User: The target is D,D-heptose 1,7-bisphosphate phosphatase from Bacteroidales bacterium, and the binder is a 67-residue miniprotein.
Target sequence: MRITEHTALFLDRDGVLNVLRQDDYVKCPDELEVLPGVKEAIVLLKERFAHTFIVTNQQGVNKGLMTEEDLHAVHKKLIDEIGEIDHIYYCTERQSAHSFNRKPNIGMALQARRDFPYIRLKECVMVGDSASDMLFGRRAGMTTVLIGPTNAIALKHPNLVDHYYPTLLDFARNISQH
Starting binder sequence: QAFSDASAFLAFLAGKKDFNLTVEQWKEFLKRFNIDLSDEEIEEIAKPQDLYAPLFLDIVEEDDDNR

Computed backbone of the complex, before any changes:
Amino acid sequence: MRITEHTALFLDRDGVLNVLRQDDYVKCPDELEVLPGVKEAIVLLKERFAHTFIVTNQQGVNKGLMTEEDLHAVHKKLIDEIGEIDHIYYCTERQSAHSFNRKPNIGMALQARRDFPYIRLKECVMVGDSASDMLFGRRAGMTTVLIGPTNAIALKHPNLVDHYYPTLLDFARNISQH
Amino acid sequence: QAFSDASAFLAFLAGKKDFNLTVEQWKEFLKRFNIDLSDEEIEEIAKPQDLYAPLFLDIVEEDDDNR
């Protein structure tokens, strides 16, 4: 994997940085559980990438299950635990709205390119735990990295997944050594 | 403001919701939303037309319950 001064890291939140809730959302800070090894991983990754972003779908807000203020409080706790990143991009639209900003649509990647005009999306890396994240990264022209306990998504969609690691820390250690 | 109207504008422009846009449609969108991409960068985004094929519809919907 080639990393240049134009390479930014795009990170999914749920299932990559914090525990994914089954059939529910992280609706307040008390429900946010940072995954083991994530803090160490972020330190390593920030040493290699010019920018680090979070890109996250958060339709729980527009479902009325939490407020945008609640989401900001969750994100404050996340950053307090894992360290500073350049920006958090989020989309509160429901899936049924077919928002351009909701992954796998690439609106949040274009927002980052506009905010940080020195990044080159084709040299960027998307890290996620779902097929939707892999499709988002592929549509934006990025290198795609799948995180999770199995590589089942990579087997089902081999054209969407460039790399697989069981944990974010495994990815970070691999990048740090090369 | 910038991207809050993007979905409606793109649906009007393209006549569809999958955002599989031509190079010309991408140029119109990017001008509208003041995103300064080169022609080469626009071609990269427009190039992967097969990534919008119906076989990926289940991926579009997989985040319903917790995202």
């Amino acid at each position: 994997m080639r990393i240049t001064e134009h390479t930014a890291l795009f990170l999914d939140r749920d299932g990559v940085l914090n525990v994914l809730r089954q059939d529910d959302y992280v609706k307040c800070p008390d429900e946010l559980e940072v995954l083991p090894g994530v803090k160490e991983a972020i330190v390593l990754l920030k040493e290699r990438f010019a920018h680090t972003f979070i890109v996250t779908n958060q339709q729980g807000v527009n479902k009325g299950l939490m407020t945008e203020e609640d989401l900001h409080a969750v994100h404050k706790k996340l950053i307090d635990e894992i360290g500073e990143i350049d920006h958090i991009y989020y989309c509160t639209e429901r899936q049924s709205a077919h928002s351009f900003n909701r992954k796998p649509n690439i609106g949040m990647a274009l927002q980052a390119r506009r905010d940080f005009p020195y990044i080159r999306l084709k040299e960027c890396v998307m890290v996620g735990d779902s097929a939707s994240d892999m499709l988002f990264g592929r549509r934006a022209g990025m290198t795609t990295v799948l995180i999770g306990p199995t590589n089942a998504i990579a087997l089902k969609h081999p054209n969407l997944v460039d790399h697989y690691y069981p944990t974010l820390l495994d990815f970070a250690r691999n990048i740090s050594q090369h | 403001q910038a991207f809050s109207d993007a979905s409606a504008f793109l649906a009007f422009l393209a006549g569809k919701k999958d955002f599989n846009l031509t190079v010309e449609q991408w140029k119109e969108f990017l001008k509208r939303f003041n995103i300064d991409l080169s022609d080469e960068e626009i071609e990269e985004i427009a190039k992967p037309q097969d990534l919008y094929a119906p076989l990926f519809l289940d991926i579009v919907e997989e985040d319903d319950d917790n995202r």
Everything said here about structure and binding comes from a model's predictions, not from measurement. The first candidate carries the edit E62V. In the parent, binder E62 sits in helix 3 and only grazes target A131. What does valine do there?

Reply: The candidate performs on par with the parent in silico, so E62 stays. V62 has only a marginal contact, now with target Q95. Around it, binder E40 reaches target K122, while binder L51 loses its contacts with target R138 and R139. The likely reason for the small effect is that residue 62 had little contact to lose, so removing its charge costs little.

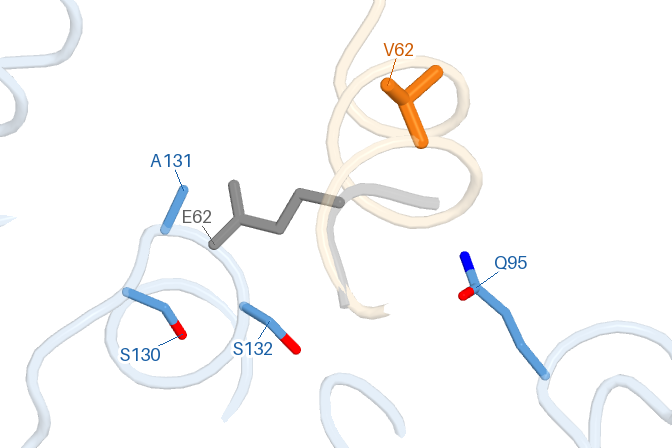
Close-up of E62V, with the old side chain in gray, the new one in orange and target residues Q95, S130, A131 and S132 in blue. Dashes in these pictures mark polar contacts in a single prediction; the discussion ignores those that don't recur across predictions.

User: Next is E41D, also in helix 3. Binder E41 forms a salt bridge with target R113. Is the shorter acid good enough?

Reply: No: the edit is predicted to weaken binding, and the parent is unchanged. D41 still finds a positive partner, but it is target K122 instead of R113. Binder F3, F19 and L51 each lose a contact as well. Aspartate has the same charge on a shorter side chain, so reach probably matters here as well as charge.

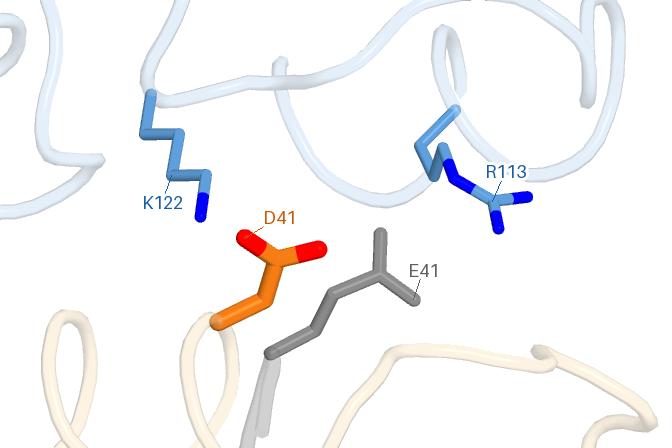
Close-up of E41D, with target residues R113 and K122.

User: Now two loop edits together, L37F/D63T. Binder L37 packs against target R113, and binder D63 hydrogen-bonds to target S132.

Reply: The pair underperforms the parent in silico by a wide margin, and the parent is kept. The model no longer places the binder reliably, so no new contacts can be read for F37 or T63. Phenylalanine is bulkier than leucine, and threonine lacks aspartate's charge. Either change could hurt, and this candidate cannot separate them.

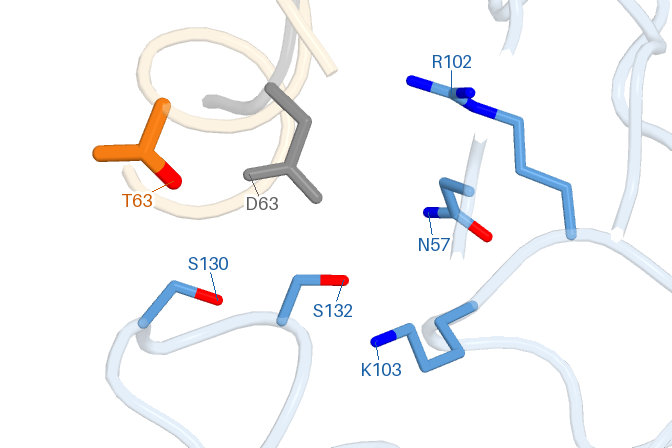
Close-up of D63T, from the L37F/D63T candidate, with target residues N57, R102, K103, S130 and S132.

User: Back to helix 3 with Y52W. Binder Y52 lies against target R139. Does a larger aromatic help?

Reply: It makes no real difference to predicted binding, so Y52 remains. W52 keeps the contact with target R139 and adds one with target I106. Elsewhere the changes go both ways: binder F33 and I35 gain contacts with target F100 and L110, while F3 and W26 lose some of theirs. Both side chains are large and aromatic, which may be why they are interchangeable against the arginine.

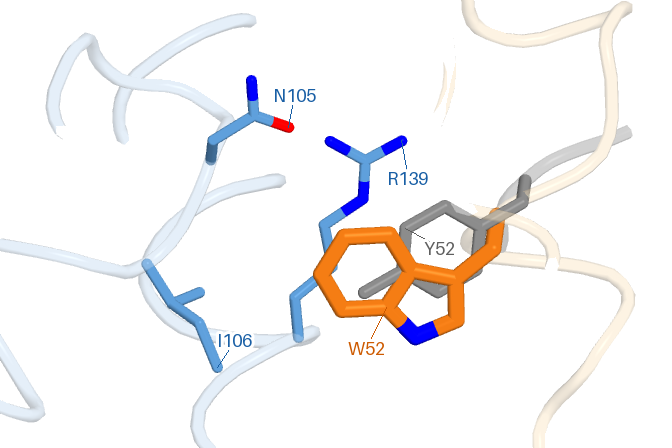
Close-up of Y52W, with target residues N105, I106 and R139.

User: What about L51Y/V60T? Binder L51 packs among target L135, R138 and R139, and its backbone hydrogen-bonds to R139. Binder V60 packs on target P104, with a backbone hydrogen bond to target Q95.

Reply: This candidate is predicted to bind more weakly than the parent, which carries on unchanged. Its placement is too uncertain to assign contacts to Y51 or T60. Both edits put a hydroxyl where a purely hydrophobic side chain had been, and that may suit these packed positions poorly. How the loss divides between the two is unknown.

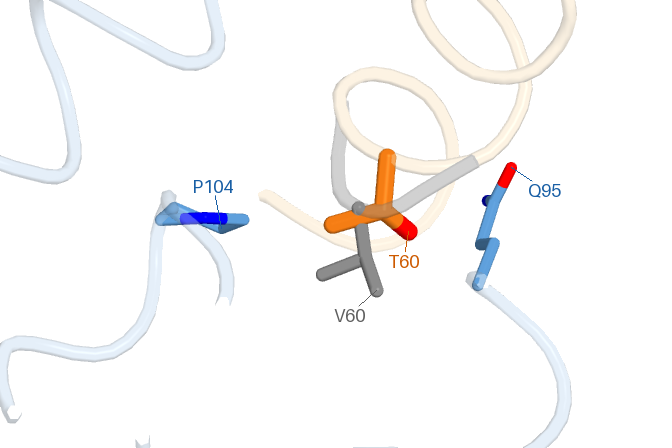
Close-up of V60T, from the L51Y/V60T candidate, with target residues Q95 and P104.

User: Position 37 again, this time alone: L37Y. The parent's leucine still packs on target R113.

Reply: By itself, this edit underperforms in silico by a large margin, and L37 stays. Again the model finds no dependable placement, so Y37 has no contacts to report. The simplest inference is size: a ring may not fit where leucine does. The result also shows that a change at position 37 alone can be very costly, although it does not test phenylalanine.

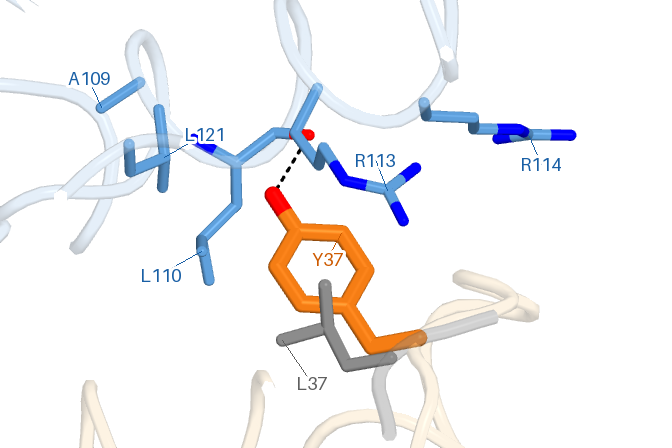
Close-up of L37Y, with target residues A109, L110, R113, R114 and L121.

User: Then E41L/E62D, both in helix 3. Binder E41 holds its salt bridge to target R113, and E62 just brushes target A131.

Reply: Predicted binding falls sharply, and the parent keeps both glutamates. The binding position becomes unreliable, leaving no contacts to assign to L41 or D62. Leucine cannot form a salt bridge with target R113, which is a plausible cause. However, the edits were made together, so E62D may contribute.

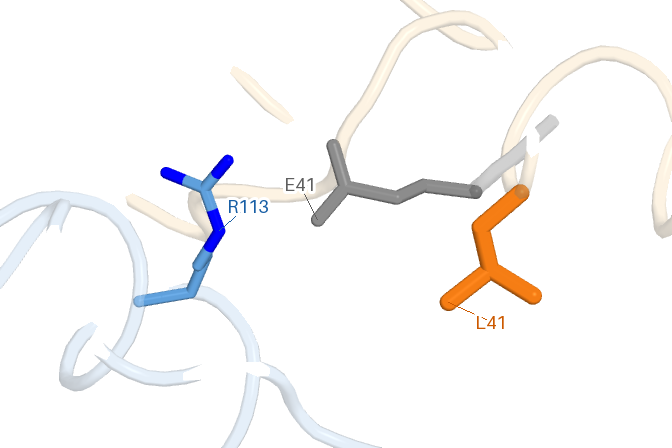
Close-up of E41L, from the E41L/E62D candidate, laid onto the earlier design's pose, with target residue R113.

User: Here is one away from the interface: P54D, in helix 3. Binder P54 has no steady contact with the target.

Reply: The candidate outperforms the parent in silico and becomes the new parent. D54 does not touch the target steadily either. Elsewhere, binder E44 gains a salt bridge with target K122 and I35 packs on target L110, but K17 and F19 lose contacts. These mixed changes don't clearly explain the gain. Proline fits poorly inside helices, so a better-formed helix is possible, but the contacts cannot confirm it.

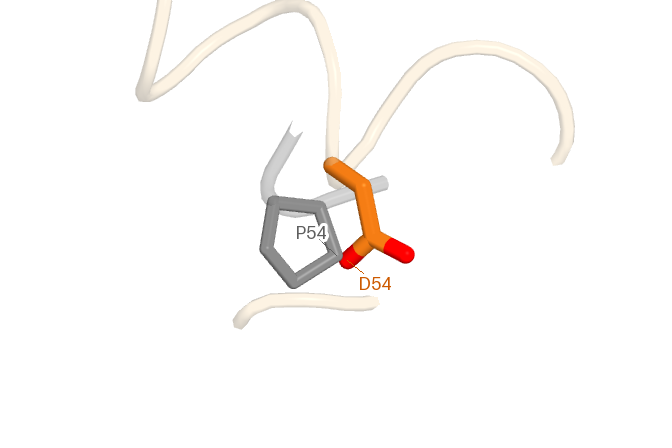
Close-up of P54D, with no target residue near enough to be drawn.

User: With D54 in the parent, the next edit is D36R, in a loop. Binder D36 now makes only slight contact with target R113.

Reply: Arginine is predicted to weaken binding, so D36 is retained. The backbone of R36 does hydrogen-bond to target R113, and binder F3, S7 and F19 gain contacts. Against that, binder E44 loses its salt bridge with target K122, and P48 no longer packs on target R139. A likely problem is charge: the edit places a positive side chain near target R113, which is also positive.

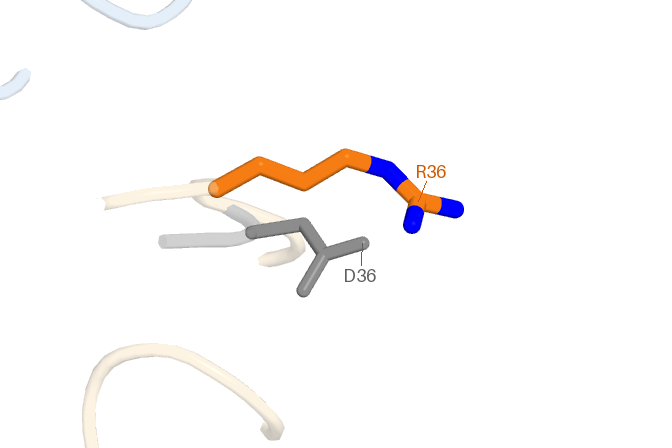
Close-up of D36R, with no target residue near enough to be drawn.

User: Next comes I59Y in helix 3. Binder I59 packs among target A131, S132, L135 and H157.

Reply: The edit underperforms the parent in silico, and isoleucine stays. Y59 keeps target A131 and H157 and picks up K156, but loses S132 and L135. The whole binder shifts, and E44 again loses target K122. Tyrosine is larger and more polar than isoleucine, so it probably fits this partly hydrophobic site less well.

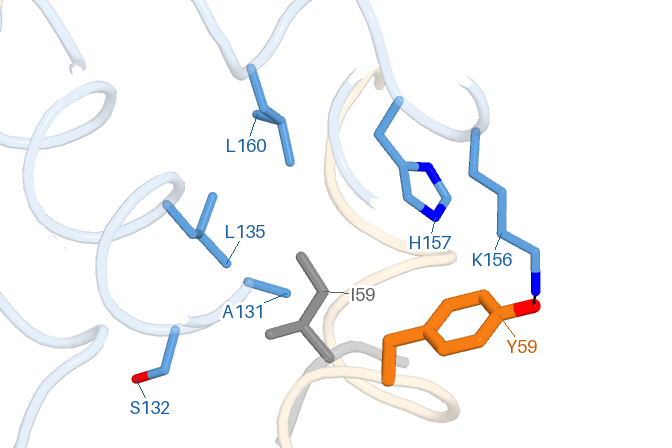
Close-up of I59Y, with target residues A131, S132, L135, K156, H157 and L160.

User: Now D18E/P48N. Binder D18, in a loop, has no steady target contact, while P48 in helix 3 packs on target R139.

Reply: Together they are predicted to strengthen binding, and both are carried into the new parent. The backbone of E18 hydrogen-bonds to target R139. The N48 side chain hydrogen-bonds to the backbone of target R138 and still packs on R139. Binder F19 also regains target F100 and N105, although E44 loses K122. Asparagine's polar side chain offers a hydrogen bond that proline's cannot, a plausible benefit, but the gain belongs to the pair.

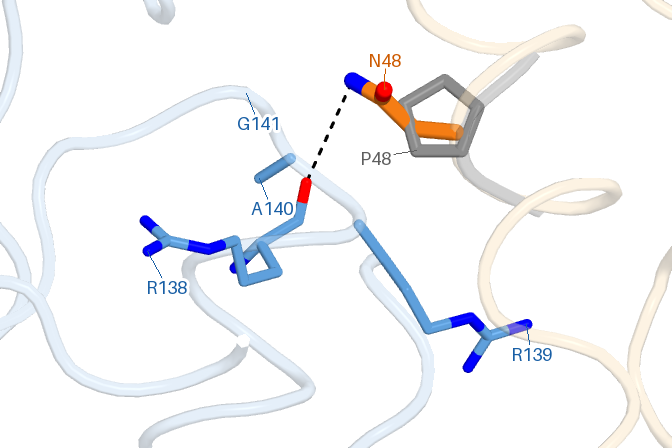
Close-up of P48N, from the D18E/P48N candidate, with target residues R138, R139, A140 and G141.

User: Does that new asparagine tolerate a large replacement? The candidate is Q1T/N48W. Binder Q1 barely reaches target Y90, and N48 has the contacts just described.

Reply: Predicted binding is essentially level with the parent, so Q1 and N48 stay. T1 still barely reaches target Y90. W48 gives up the hydrogen bond to the backbone of R138, but packs on target R139 and G141, and binder E44 regains its salt bridge with K122. Broader packing may offset the lost hydrogen bond.

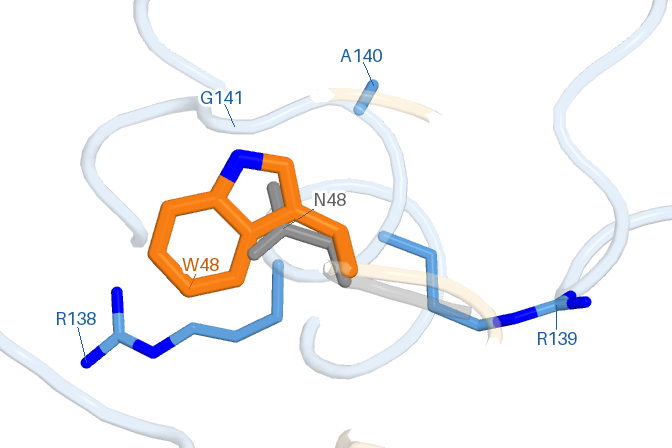
Close-up of N48W, from the Q1T/N48W candidate, with target residues R138, R139, A140 and G141.

User: What does K17Q do in the loop? Binder K17 packs on target H98.

Reply: It neither helps nor hurts by any clear margin, and K17 is kept. Q17 still packs on target H98 and adds a side-chain hydrogen bond to it. The lysine's charge therefore seems unimportant here, and the extra hydrogen bond brings no visible advantage.

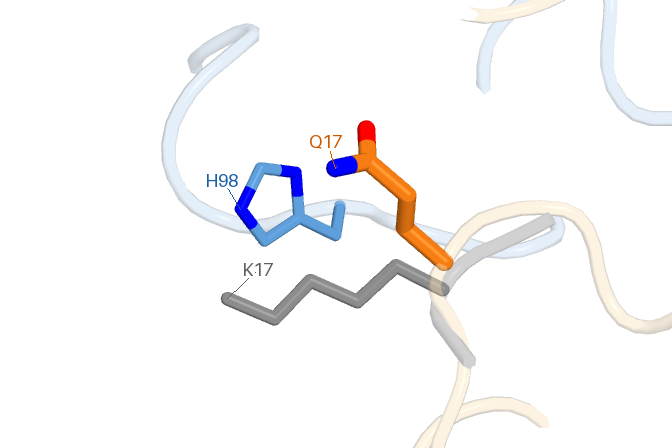
Close-up of K17Q, with target residue H98.

User: Next, I35L/E44R. Binder I35, in a loop, packs on target L110 and R114. E44, in helix 3, has only a marginal contact with target K122.

Reply: This pair is predicted to weaken binding severely, and the parent stands. L35 packs on target F100 instead of L110 and R114, R44 has no steady target contact, and binder F3 loses target G107. Isoleucine and leucine differ in shape, and arginine puts a positive charge near positive K122. Both may matter, but their shares cannot be separated.

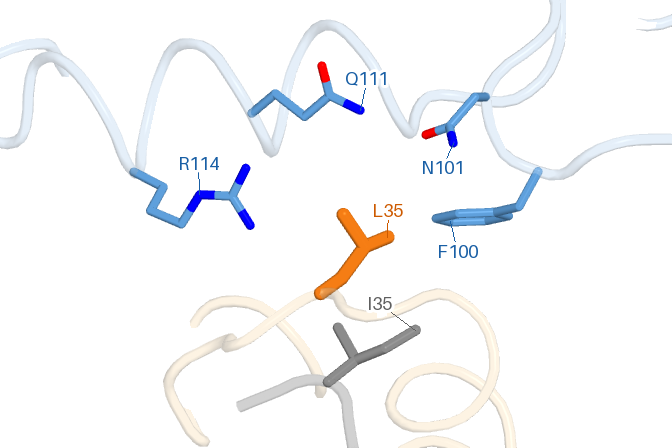
Close-up of I35L, from the I35L/E44R candidate, with the old binder laid onto the new pose and target residues F100, N101, Q111 and R114.

User: In helix 1, L10F swaps a leucine that packs on target F100 for an aromatic. Does that improve the match?

Reply: Not measurably in the predictions: the candidate matches the parent, and L10 remains. F10 is not even in steady contact with target F100 here. With no change in predicted binding, the lost contact seems to matter little, and the extra bulk brings no benefit on its own.

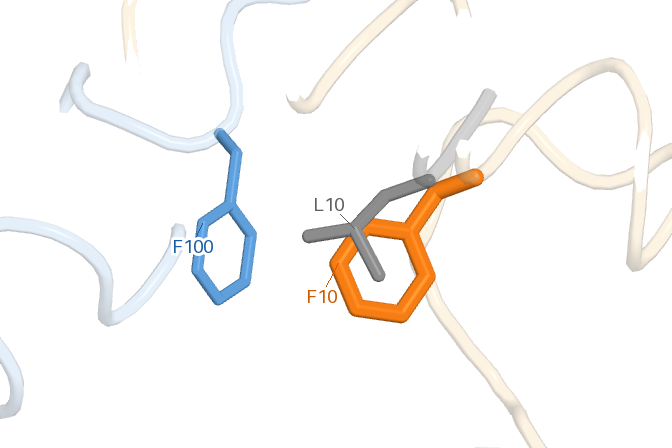
Close-up of L10F, with target residue F100.

User: Phenylalanine returns at position 37 in L37F/D63I. As before, the parent has L37 on target R113 and D63 hydrogen-bonded to target S132.

Reply: The candidate falls far behind the parent in silico, and neither edit is adopted. No trustworthy placement emerges, so F37 and I63 have no readable contacts. Isoleucine cannot make a side-chain hydrogen bond to target S132, and phenylalanine is bulkier than leucine. Either could contribute.

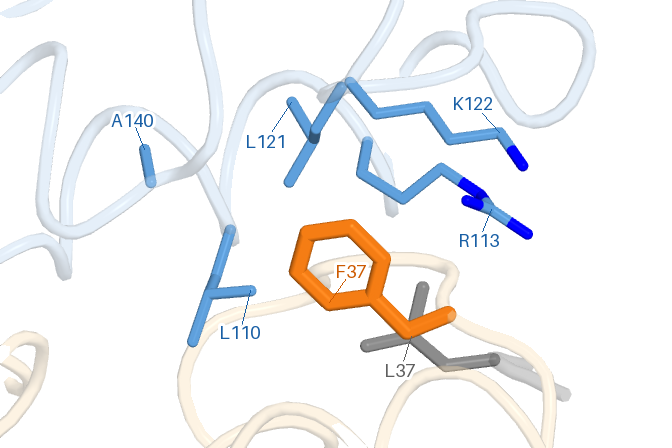
Close-up of L37F, from the L37F/D63I candidate, laid onto the earlier design's pose, with target residues L110, R113, L121, K122 and A140.

User: And F9Y/L10F, both in helix 1? Binder F9 has no steady target contact, while L10 packs on target F100.

Reply: The pair outperforms the parent in silico, so both edits are carried forward. Y9 still has no steady target contact, but F10 now packs on target F100. Binder L30 gains target L110, while F19 loses F100 and N105. L10F alone made no difference, so the gain depends on having F9Y present. Whether F9Y would suffice alone is untested, and the contacts don't settle how it helps.

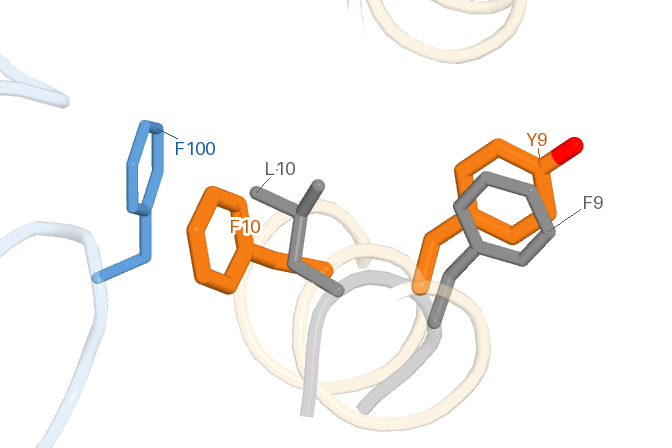
Close-up of L10F and F9Y, with target residue F100.

User: Which design is the overall best, and how does it compare with the start?

Reply: It is the F9Y/L10F candidate, which also carries P54D and D18E/P48N. It is predicted to bind far better than the starting design, with a confidently modelled interface.
Final binder sequence: QAFSDASAYFAFLAGKKEFNLTVEQWKEFLKRFNIDLSDEEIEEIAKNQDLYADLFLDIVEEDDDNR

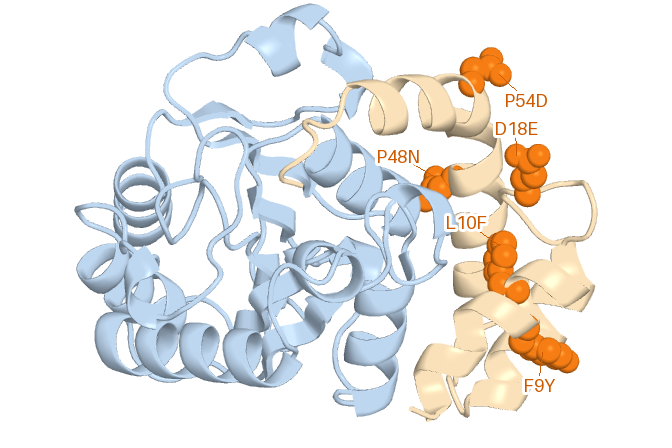
The whole final complex, with the target in pale blue, the binder in pale orange and the side chains that differ from the start as orange spheres.

User: So what does this target want from a binder?

Reply: The predictions favor a hydrophobic patch against target F100 and L110. In the final design, binder F10, W26 and F29 pack on F100, while L30 and I35 pack on L110. Phenylalanine at 10 pays off only alongside Y9. Keep I35: its one replacement, leucine, came with E44R and did far worse.

Target R113 favors a compact hydrophobic side chain at binder 37 and glutamate at 41. Tyrosine at 37 is very costly alone, and phenylalanine fails in both pairs that include it. At 41, aspartate is worse, and leucine fails alongside E62D. Avoid arginine at 36, near the target's own arginines.

Around target R138 and R139, the predictions favor polar or aromatic partners. Position 48 accepts asparagine or tryptophan about equally, judging by a pair that also changed residue 1, and position 52 accepts tyrosine or tryptophan. Further along helix 3, I59 suits the pocket formed by target A131, S132, L135 and H157 better than tyrosine does. V60 packs on target Q95 and P104, and threonine there did worse, though only together with L51Y.

At the binder's C-terminal end, polar and charged side chains suit the target. D63 hydrogen-bonds to target S132, and both candidates that replaced it failed, but each also carried L37F. D65 pairs with target K63, N66 hydrogen-bonds to the backbone of R21, and R67 pairs with D129. Those three were never varied, so their importance is inferred from contacts alone.

Finally, residues without target contact still deserve attention. P54D improves the prediction without touching the target, so a proline inside a binder helix is worth questioning.